# Nanobody design against a Microbacterium HNH endonuclease motif protein

The starting design was a 113-residue nanobody (VHH) modelled against an HNH endonuclease signature motif containing protein from Microbacterium. All structures and binding effects described here were computed, and none was measured.

Target sequence: MLSPRNRGDSSATRRASMSSAIPAKVRRAVAERSGGQCERCFSAGPLELHHRKFRSRGGKHTVENLVALCGWGNHTGCHGKAHTDGDGGWSVHSWDNPRHIPVRDDAGRLWWLLPNATRQEVTEPPF

Starting nanobody: DVQLVESGGGLVQPGGSLRLSCAASESILSNSLVAWYRQGPGEQRELVAVIVPGDITTYADSVKGRFTISRDNAKNMVYLLMSNLRPEDTAVYYCNRVGADPWGQGTQVTVSS

Predicted starting complex, target first:
Amino acid sequence: MLSPRNRGDSSATRRASMSSAIPAKVRRAVAERSGGQCERCFSAGPLELHHRKFRSRGGKHTVENLVALCGWGNHTGCHGKAHTDGDGGWSVHSWDNPRHIPVRDDAGRLWWLLPNATRQEVTEPPF
Amino acid sequence: DVQLVESGGGLVQPGGSLRLSCAASESILSNSLVAWYRQGPGEQRELVAVIVPGDITTYADSVKGRFTISRDNAKNMVYLLMSNLRPEDTAVYYCNRVGADPWGQGTQVTVSS
Repeated sequence: MLSPRNRGDSSATRRASMSSAIPAKVRRAVAERSGGQCERCFSAGPLELHHRKFRSRGGKHTVENLVALCGWGNHTGCHGKAHTDGDGGWSVHSWDNPRHIPVRDDAGRLWWLLPNATRQEVTEPPF
Repeated sequence: DVQLVESGGGLVQPGGSLRLSCAASESILSNSLVAWYRQGPGEQRELVAVIVPGDITTYADSVKGRFTISRDNAKNMVYLLMSNLRPEDTAVYYCNRVGADPWGQGTQVTVSS
């Protein structure tokens, strides 16, 4: 079975391994915010976590950056749309700050994704 | 396909004001997430201000209270009014729709005595 000594004995390996995985607290917080539904179309079913600022662009494992979306990878559902449709805040560039970029759901409503792991419909500035 | 063109930059003294303009060739800005960005010498591009449908705005901490983003839907324009300018505001300023890849040339703002 797996050997924990290989991971635990190297701080560089341990840091790299931890930095590549979404922390369980963050996964739970995003799941709770979403209520088991896609945050764009609200369909129930299997969801994947999507980094709005891609990890390759410096995106972090934060509740402001992560969204729960339906679909598989970059091919289907709202997850697929996030990789091909730049409008609506579902994908942003390395210089964007997810706290300042709302997301637009399929009903046309805009939502701030807040550091306290809630979402708030855009009717006023988030700060 | 939509081209955004920045203008209005220039040389200004510290404490001065300047208004930047972002013009679109089509009338899509009213329903878009539009932002101003800047890139100072030797620095990475950074978000400055965002305007969303309904004219709700948000700002980077470094400019809040000094800069105002606004939109004129009839003219397909987004503006950045910069007040109380500081030398650290020196940068090339860009506007774009959030997430869009084609970038304009930007407009240079230089704050110097």

Residues are numbered sequentially along each chain, without an antibody numbering scheme. The nanobody sat on the target's C-terminal region. Its framework residues Tyr37, Arg45, Leu47 and Trp103 gathered around target Trp95, with hydrogen bonds from Tyr37 to target Asp96 and between the Leu47 and Trp95 backbones. CDR1 lay against target Gly88, Pro102 and Arg104, CDR2 reached from target His100 to the tail at Val122–Pro125, and Val98 of CDR3 met target Ile101.

Each round made replacements in the nanobody's parent sequence, the best design up to that point, and was compared with it.

Round 1. Pro53 to Ile and Thr58 to Leu, both in CDR2, were predicted to make binding much weaker. Pro53 had rested on target Leu110, while Thr58 had hydrogen-bonded to target His100 and touched Trp112. Leucine has no hydroxyl to offer such a bond, but the variant could not be placed reliably, and the two effects could not be separated.

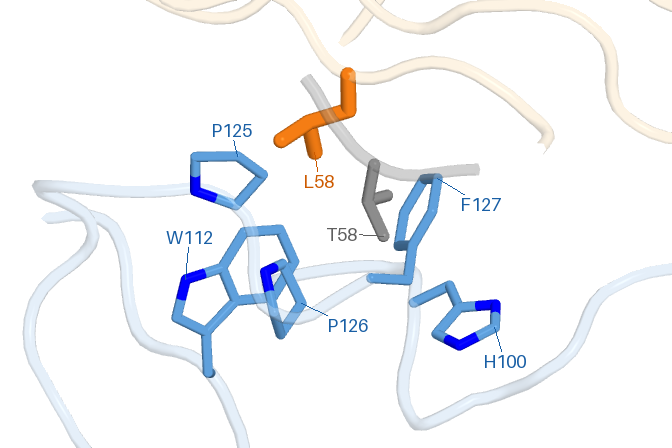
Thr58 to Leu near target His100, Trp112 and Pro126, with the old side chain gray, the new one orange and target residues blue. Dashes in these pictures mark polar contacts in a single prediction; only those that persist from model to model count as bonds in the text.

Round 2. Gly99 to Met in CDR3 scored about level with the parent sequence and was not kept. Glycine had only grazed the target, whereas methionine lay against target Gly86, Ser91, Val92 and His93. There was evidently room for a long side chain, but the added contact brought no clear gain.

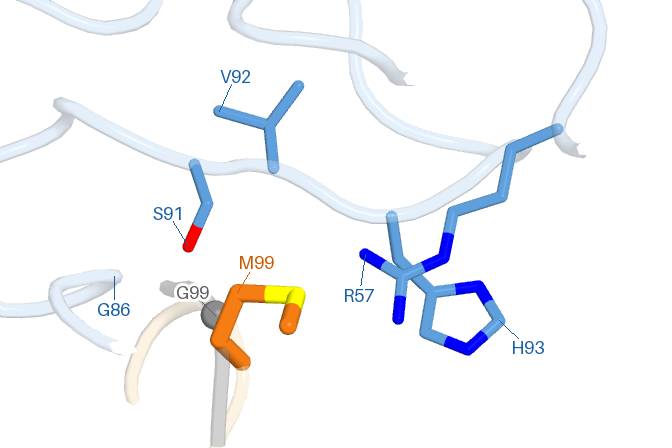
Gly99 to Met beside target Gly86, Ser91, Val92 and His93.

Round 3. The calculation strongly disfavored Ile56 to Phe in CDR2 combined with Asp101 to Asn in CDR3. Ile56 had lain along target Val122–Pro125, and Asp101 had brushed target His93. No dependable pose emerged, leaving open whether the bulkier ring, the lost charge or both were responsible.

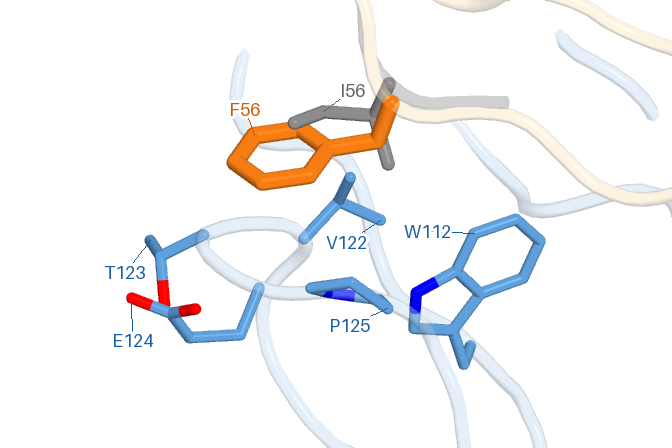
Ile56 to Phe beside target Trp112 and Val122–Pro125.

Round 4. Val50 to Glu in CDR2 was expected to hurt binding badly. Valine had made a hydrophobic contact with target Ile101. The variant's position was uncertain, but burying a larger, charged side chain against that nonpolar surface would plausibly be costly.

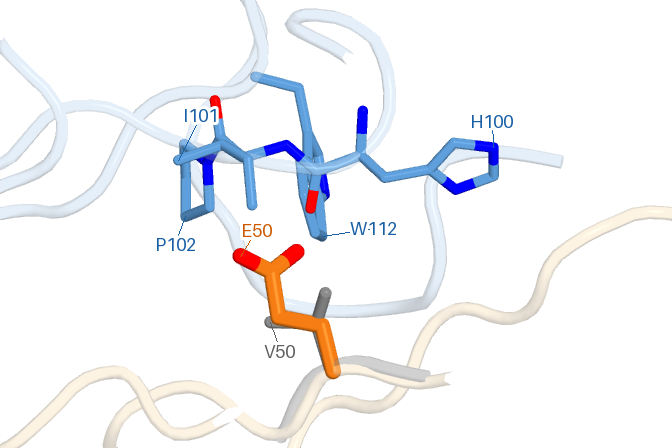
Val50 to Glu near target His100, Ile101 and Pro102, with the variant laid onto the parent's pose.

Round 5. Gly99 to Arg with Ala100 to Trp, neighbors in CDR3, scored far below the parent sequence. Arginine reached target Gly86, Ser91 and His93, while tryptophan, like the alanine before it, only skimmed His93. These contacts did not explain the drop.

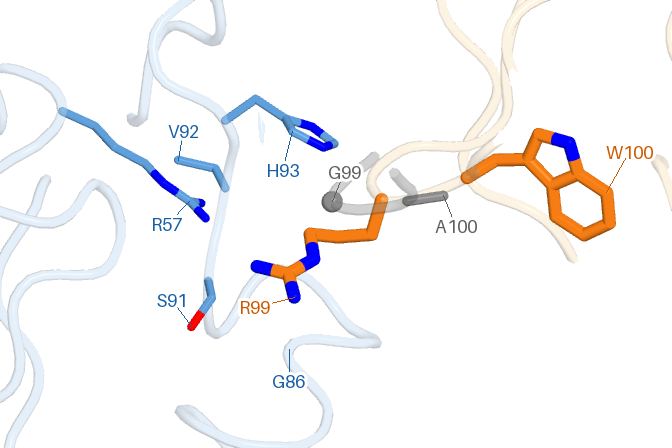
Gly99 to Arg and Ala100 to Trp near target Arg57, Gly86, Ser91 and His93.

Round 6. With Val50 to Ile and Ala100 to Ser, the nanobody was predicted to bind much more weakly. Val50 had sat against target Ile101 and Ala100 at the edge of target His93. Both replacements were chemically modest, yet the model found no convincing placement, and neither could be singled out.

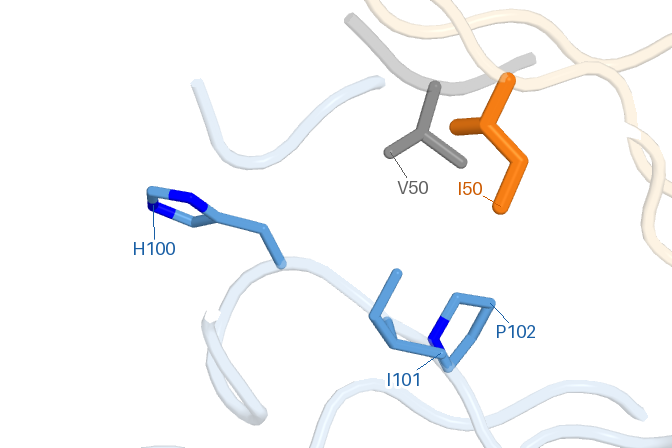
Val50 to Ile beside target His100, Ile101 and Pro102.

Round 7. Leu33 to Ile in CDR1, together with Val50 to Tyr, was heavily disfavored by the calculation. Leu33 had contacted target Gly88 and Pro102, close to where Val50 met target Ile101. A shifted branch point and a large ring might each have disturbed this patch, but there was no reliable pose to inspect.

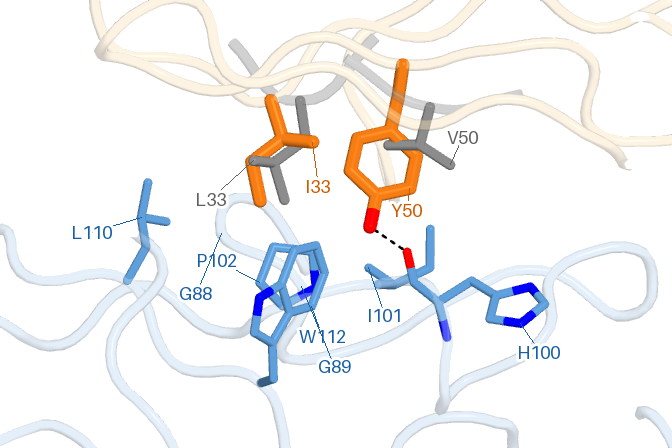
Leu33 to Ile and Val50 to Tyr around target Gly88, Ile101 and Pro102.

Round 8. Ser32 to Ala and Leu33 to Met in CDR1 were predicted to tighten binding, and the variant became the parent sequence. Alanine gave up serine's faint contact with target Arg104, and methionine kept leucine's partners, target Gly88 and Pro102. The flexible, unbranched methionine may have fitted them better, though this round alone could not assign the credit.

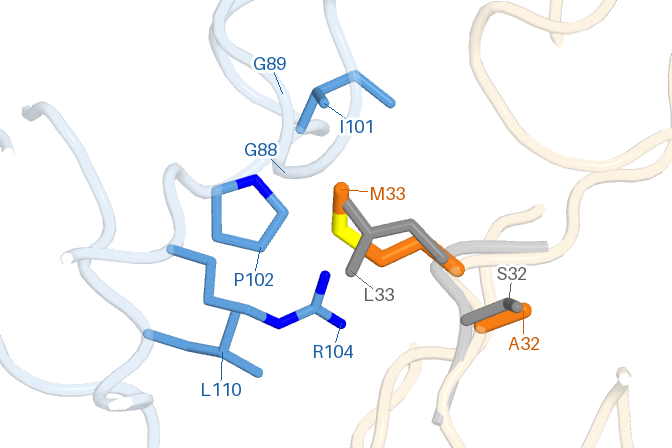
Leu33 to Met and Ser32 to Ala near target Gly88, Pro102 and Arg104.

Round 9. Pro53 to Tyr and Thr58 to Tyr scored far below the new parent sequence. Pro53 had touched target Leu110, and Thr58 had been hydrogen-bonded to target His100, with Trp112 and Pro126 alongside. Two large rings may have crowded CDR2, although the resulting pose was too uncertain to tell.

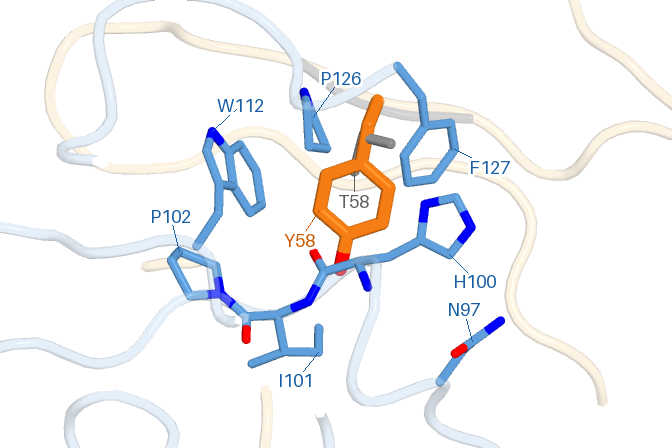
Thr58 to Tyr near target His100, Trp112 and Pro126, with the variant laid onto the parent's pose.

Round 10. Ala32 to Ser, restoring the original residue, left predicted binding about the same, and Ala32 stayed. Neither residue held a steady contact with the target, although a backbone hydrogen bond from nanobody Ala100 to target His93 disappeared. Since alanine was dispensable, Met33 probably accounted for the gain in round 8.

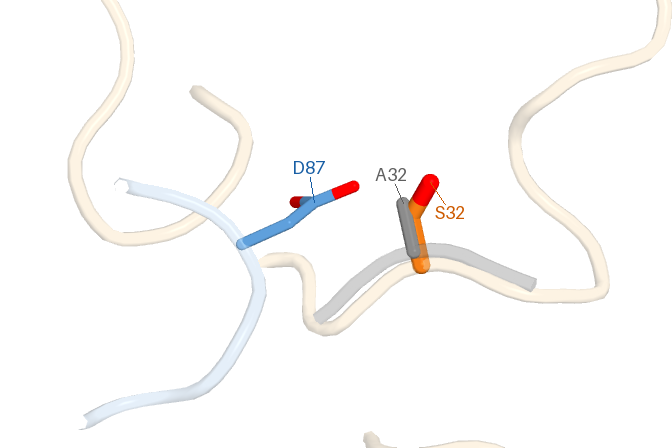
Ala32 to Ser near target Asp87.

Round 11. On its own, Val50 to Tyr was expected to hurt binding severely. Valine's contact with target Ile101 gave way to a complex that could not be modelled with confidence. The site probably lacked room for a ring, so this replacement could have been enough to explain round 7.

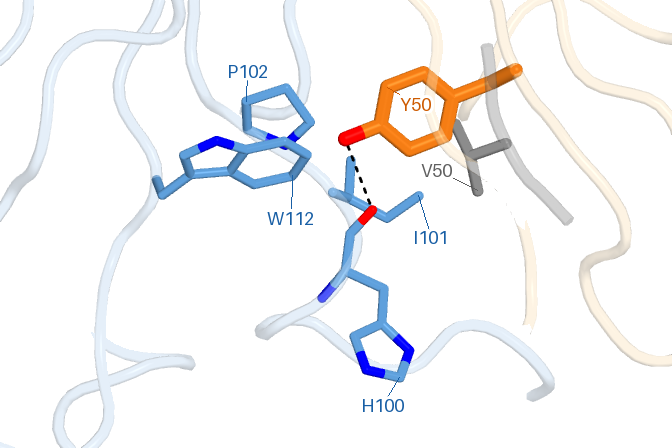
Val50 to Tyr beside target His100, Ile101, Pro102 and Trp112.

Round 12. Much weaker binding was predicted for Val50 to Ile paired with Thr58 to Tyr. Despite its extra carbon, Ile50 only grazed target Ile101 and Pro102. Tyr58 kept a hydrogen bond to target His100 and contact with Trp112 but lost Pro126. Elsewhere, nanobody Trp103 gained contact with target His93, while Tyr37 and Val52 lost their packing against target Asp96 and Pro102, respectively. The larger pair may have kept the surfaces from seating closely.

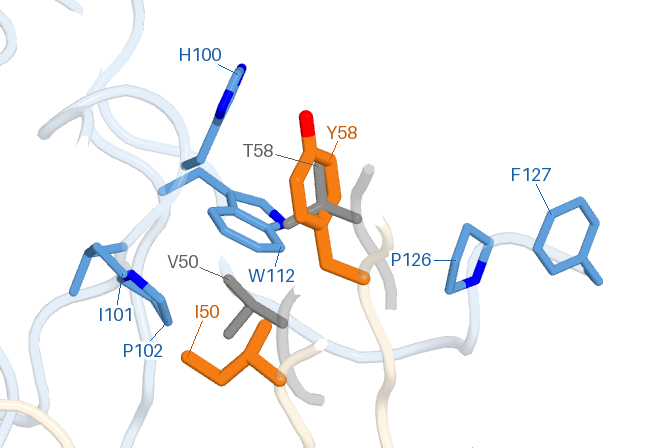
Thr58 to Tyr and Val50 to Ile near target His100, Ile101, Trp112 and Pro126.

Round 13. Pro53 to Ile alone was strongly disfavored by the calculation. Isoleucine touched target Leu110 just as proline had, so the contacts offered no explanation. Proline's constrained backbone may have held CDR2 in shape, an idea consistent with rounds 1 and 9.

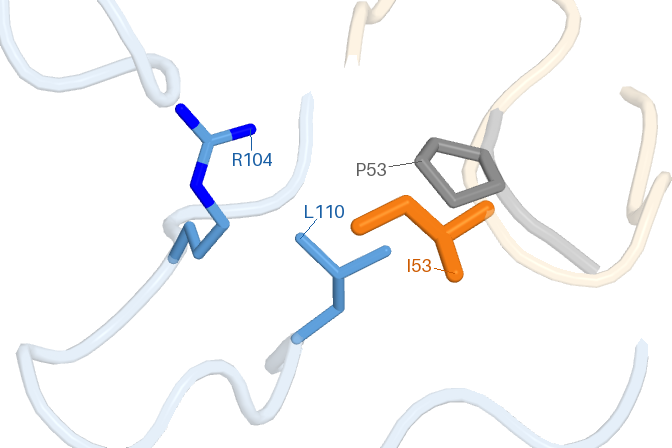
Pro53 to Ile beside target Arg104 and Leu110.

Round 14. Met33 to Phe scored above the parent sequence and was carried forward. The ring kept methionine's contacts with target Gly88 and Pro102 and extended to Gly89, Ile101, Arg104 and Leu110. Glycines leave backbone exposed, and a flat, nonpolar ring probably suited both that surface and the hydrophobic side chains beside it.

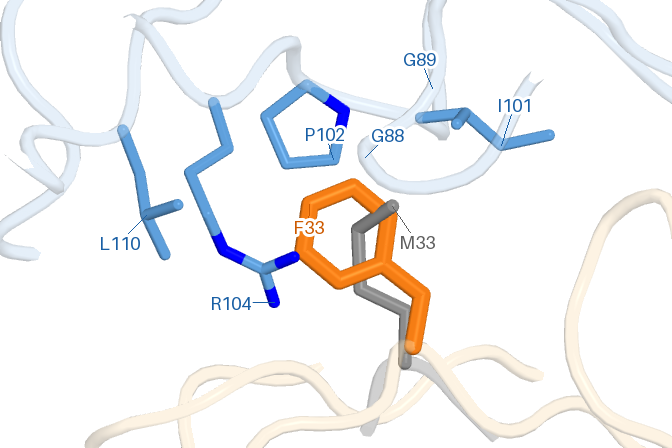
Met33 to Phe among target Gly88, Gly89, Ile101, Pro102, Arg104 and Leu110.

Round 15. Asp101 to Gly was predicted to weaken binding greatly. Aspartate had only brushed target His93, and glycine made no lasting contact. Nanobody Tyr37 also lost its packing against target Asp96, and Ala100 its backbone hydrogen bond to target His93. These indirect losses suggested that Asp101 helped organize CDR3.

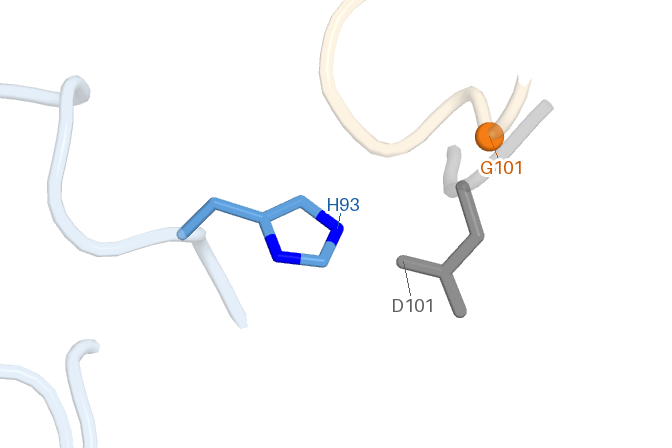
Asp101 to Gly near target His93.

Round 16. Asn31 to His and Phe33 to Trp, both in CDR1, scored far below the parent sequence. Asn31 had made a backbone hydrogen bond to target Arg104, and Phe33 had filled the patch around target Pro102. Tryptophan may have been too large, but the variant had no trustworthy pose, and His31 could also have contributed.

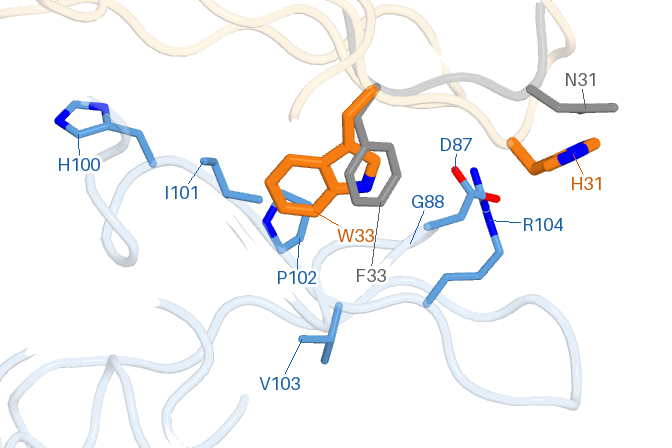
Phe33 to Trp and Asn31 to His near target Gly88, Pro102 and Arg104, with the variant laid onto the parent's pose.

Round 17. The calculation favored Leu29 to Phe in CDR1 with Gly99 to Met, and both entered the parent sequence. Position 29 had no steady target contact before or after. Met99 settled against target Ser91, Val92 and His93, while the backbone hydrogen bonds from nanobody Gly99 and Ala100 to His93 were lost. Met99 had been neutral in round 2, so the gain could have come from Phe29 shaping CDR1, from methionine suiting the newer parent, or from both.

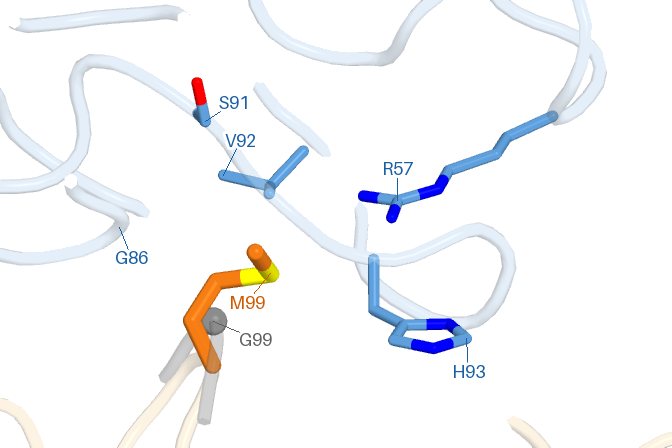
Gly99 to Met beside target Ser91, Val92 and His93.

Round 18. Phe33 to Tyr with Ile56 to Val was expected to hurt binding greatly. The nanobody adopted a different pose, in which Tyr33 had left the patch around target Pro102 for Val122, and Val56 had lost isoleucine's hold on the target's tail. A hydroxyl in a nonpolar site or a shorter side chain at the tail could each have prompted the shift.

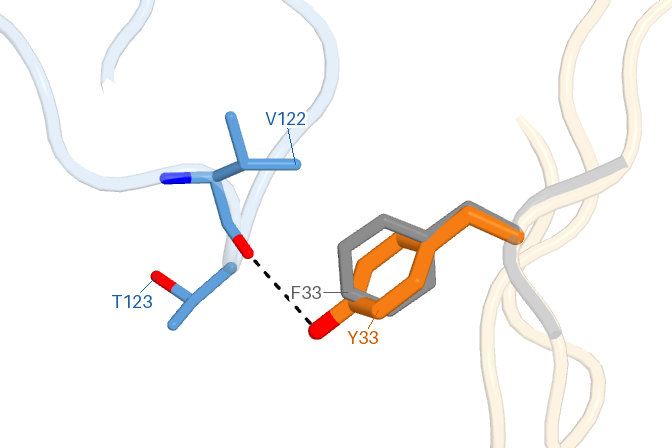
Phe33 to Tyr near target Val122 and Thr123, with the parent nanobody laid onto the variant's pose.

The best design overall came from round 17 and differed from the start by Leu29 to Phe, Ser32 to Ala, Leu33 to Phe and Gly99 to Met. It was predicted to bind far more tightly than the starting design. Its confidently modelled interface retained the framework contacts around target Trp95 and included a hydrogen bond from nanobody Lys64 to the backbone of target Phe127.

Final nanobody: DVQLVESGGGLVQPGGSLRLSCAASESIFSNAFVAWYRQGPGEQRELVAVIVPGDITTYADSVKGRFTISRDNAKNMVYLLMSNLRPEDTAVYYCNRVMADPWGQGTQVTVSS

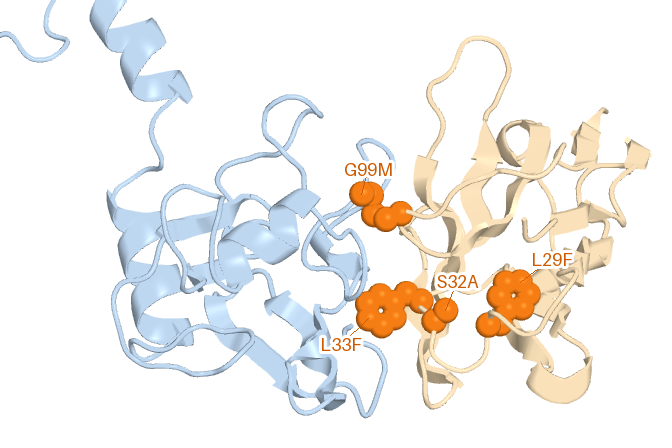
The final complex, with the target pale blue, the nanobody pale orange and side chains that differ from the start as orange spheres.

For this target, the predictions favored a nonpolar side chain at nanobody position 33, best of all phenylalanine, covering the target's Gly88–Gly89 and Ile101–Pro102 patch. They also favored leaving CDR2 as it began: a small hydrophobic Val50 against target Ile101, Val52 and Pro53 by target Leu110, Ile56 along the target's tail, and Thr58 bonded to target His100. In CDR3 they favored keeping Asp101 and accepted a flexible Met99 against target Ser91–His93, with a gain only in the design that also carried Phe29. Nanobody Tyr37, Arg45, Leu47 and Trp103 around target Trp95, and Val98 against target Ile101, carried much of the remaining interface but were never varied.

The clearest replacements to avoid, each strongly disfavored alone, were glutamate or tyrosine at nanobody position 50, isoleucine at 53 and glycine at 101. Tryptophan or tyrosine at 33, isoleucine at 50, arginine at 99 and changes at 31, 56, 58 or 100 appeared only in disfavored pairs, so the predictions against them were less specific.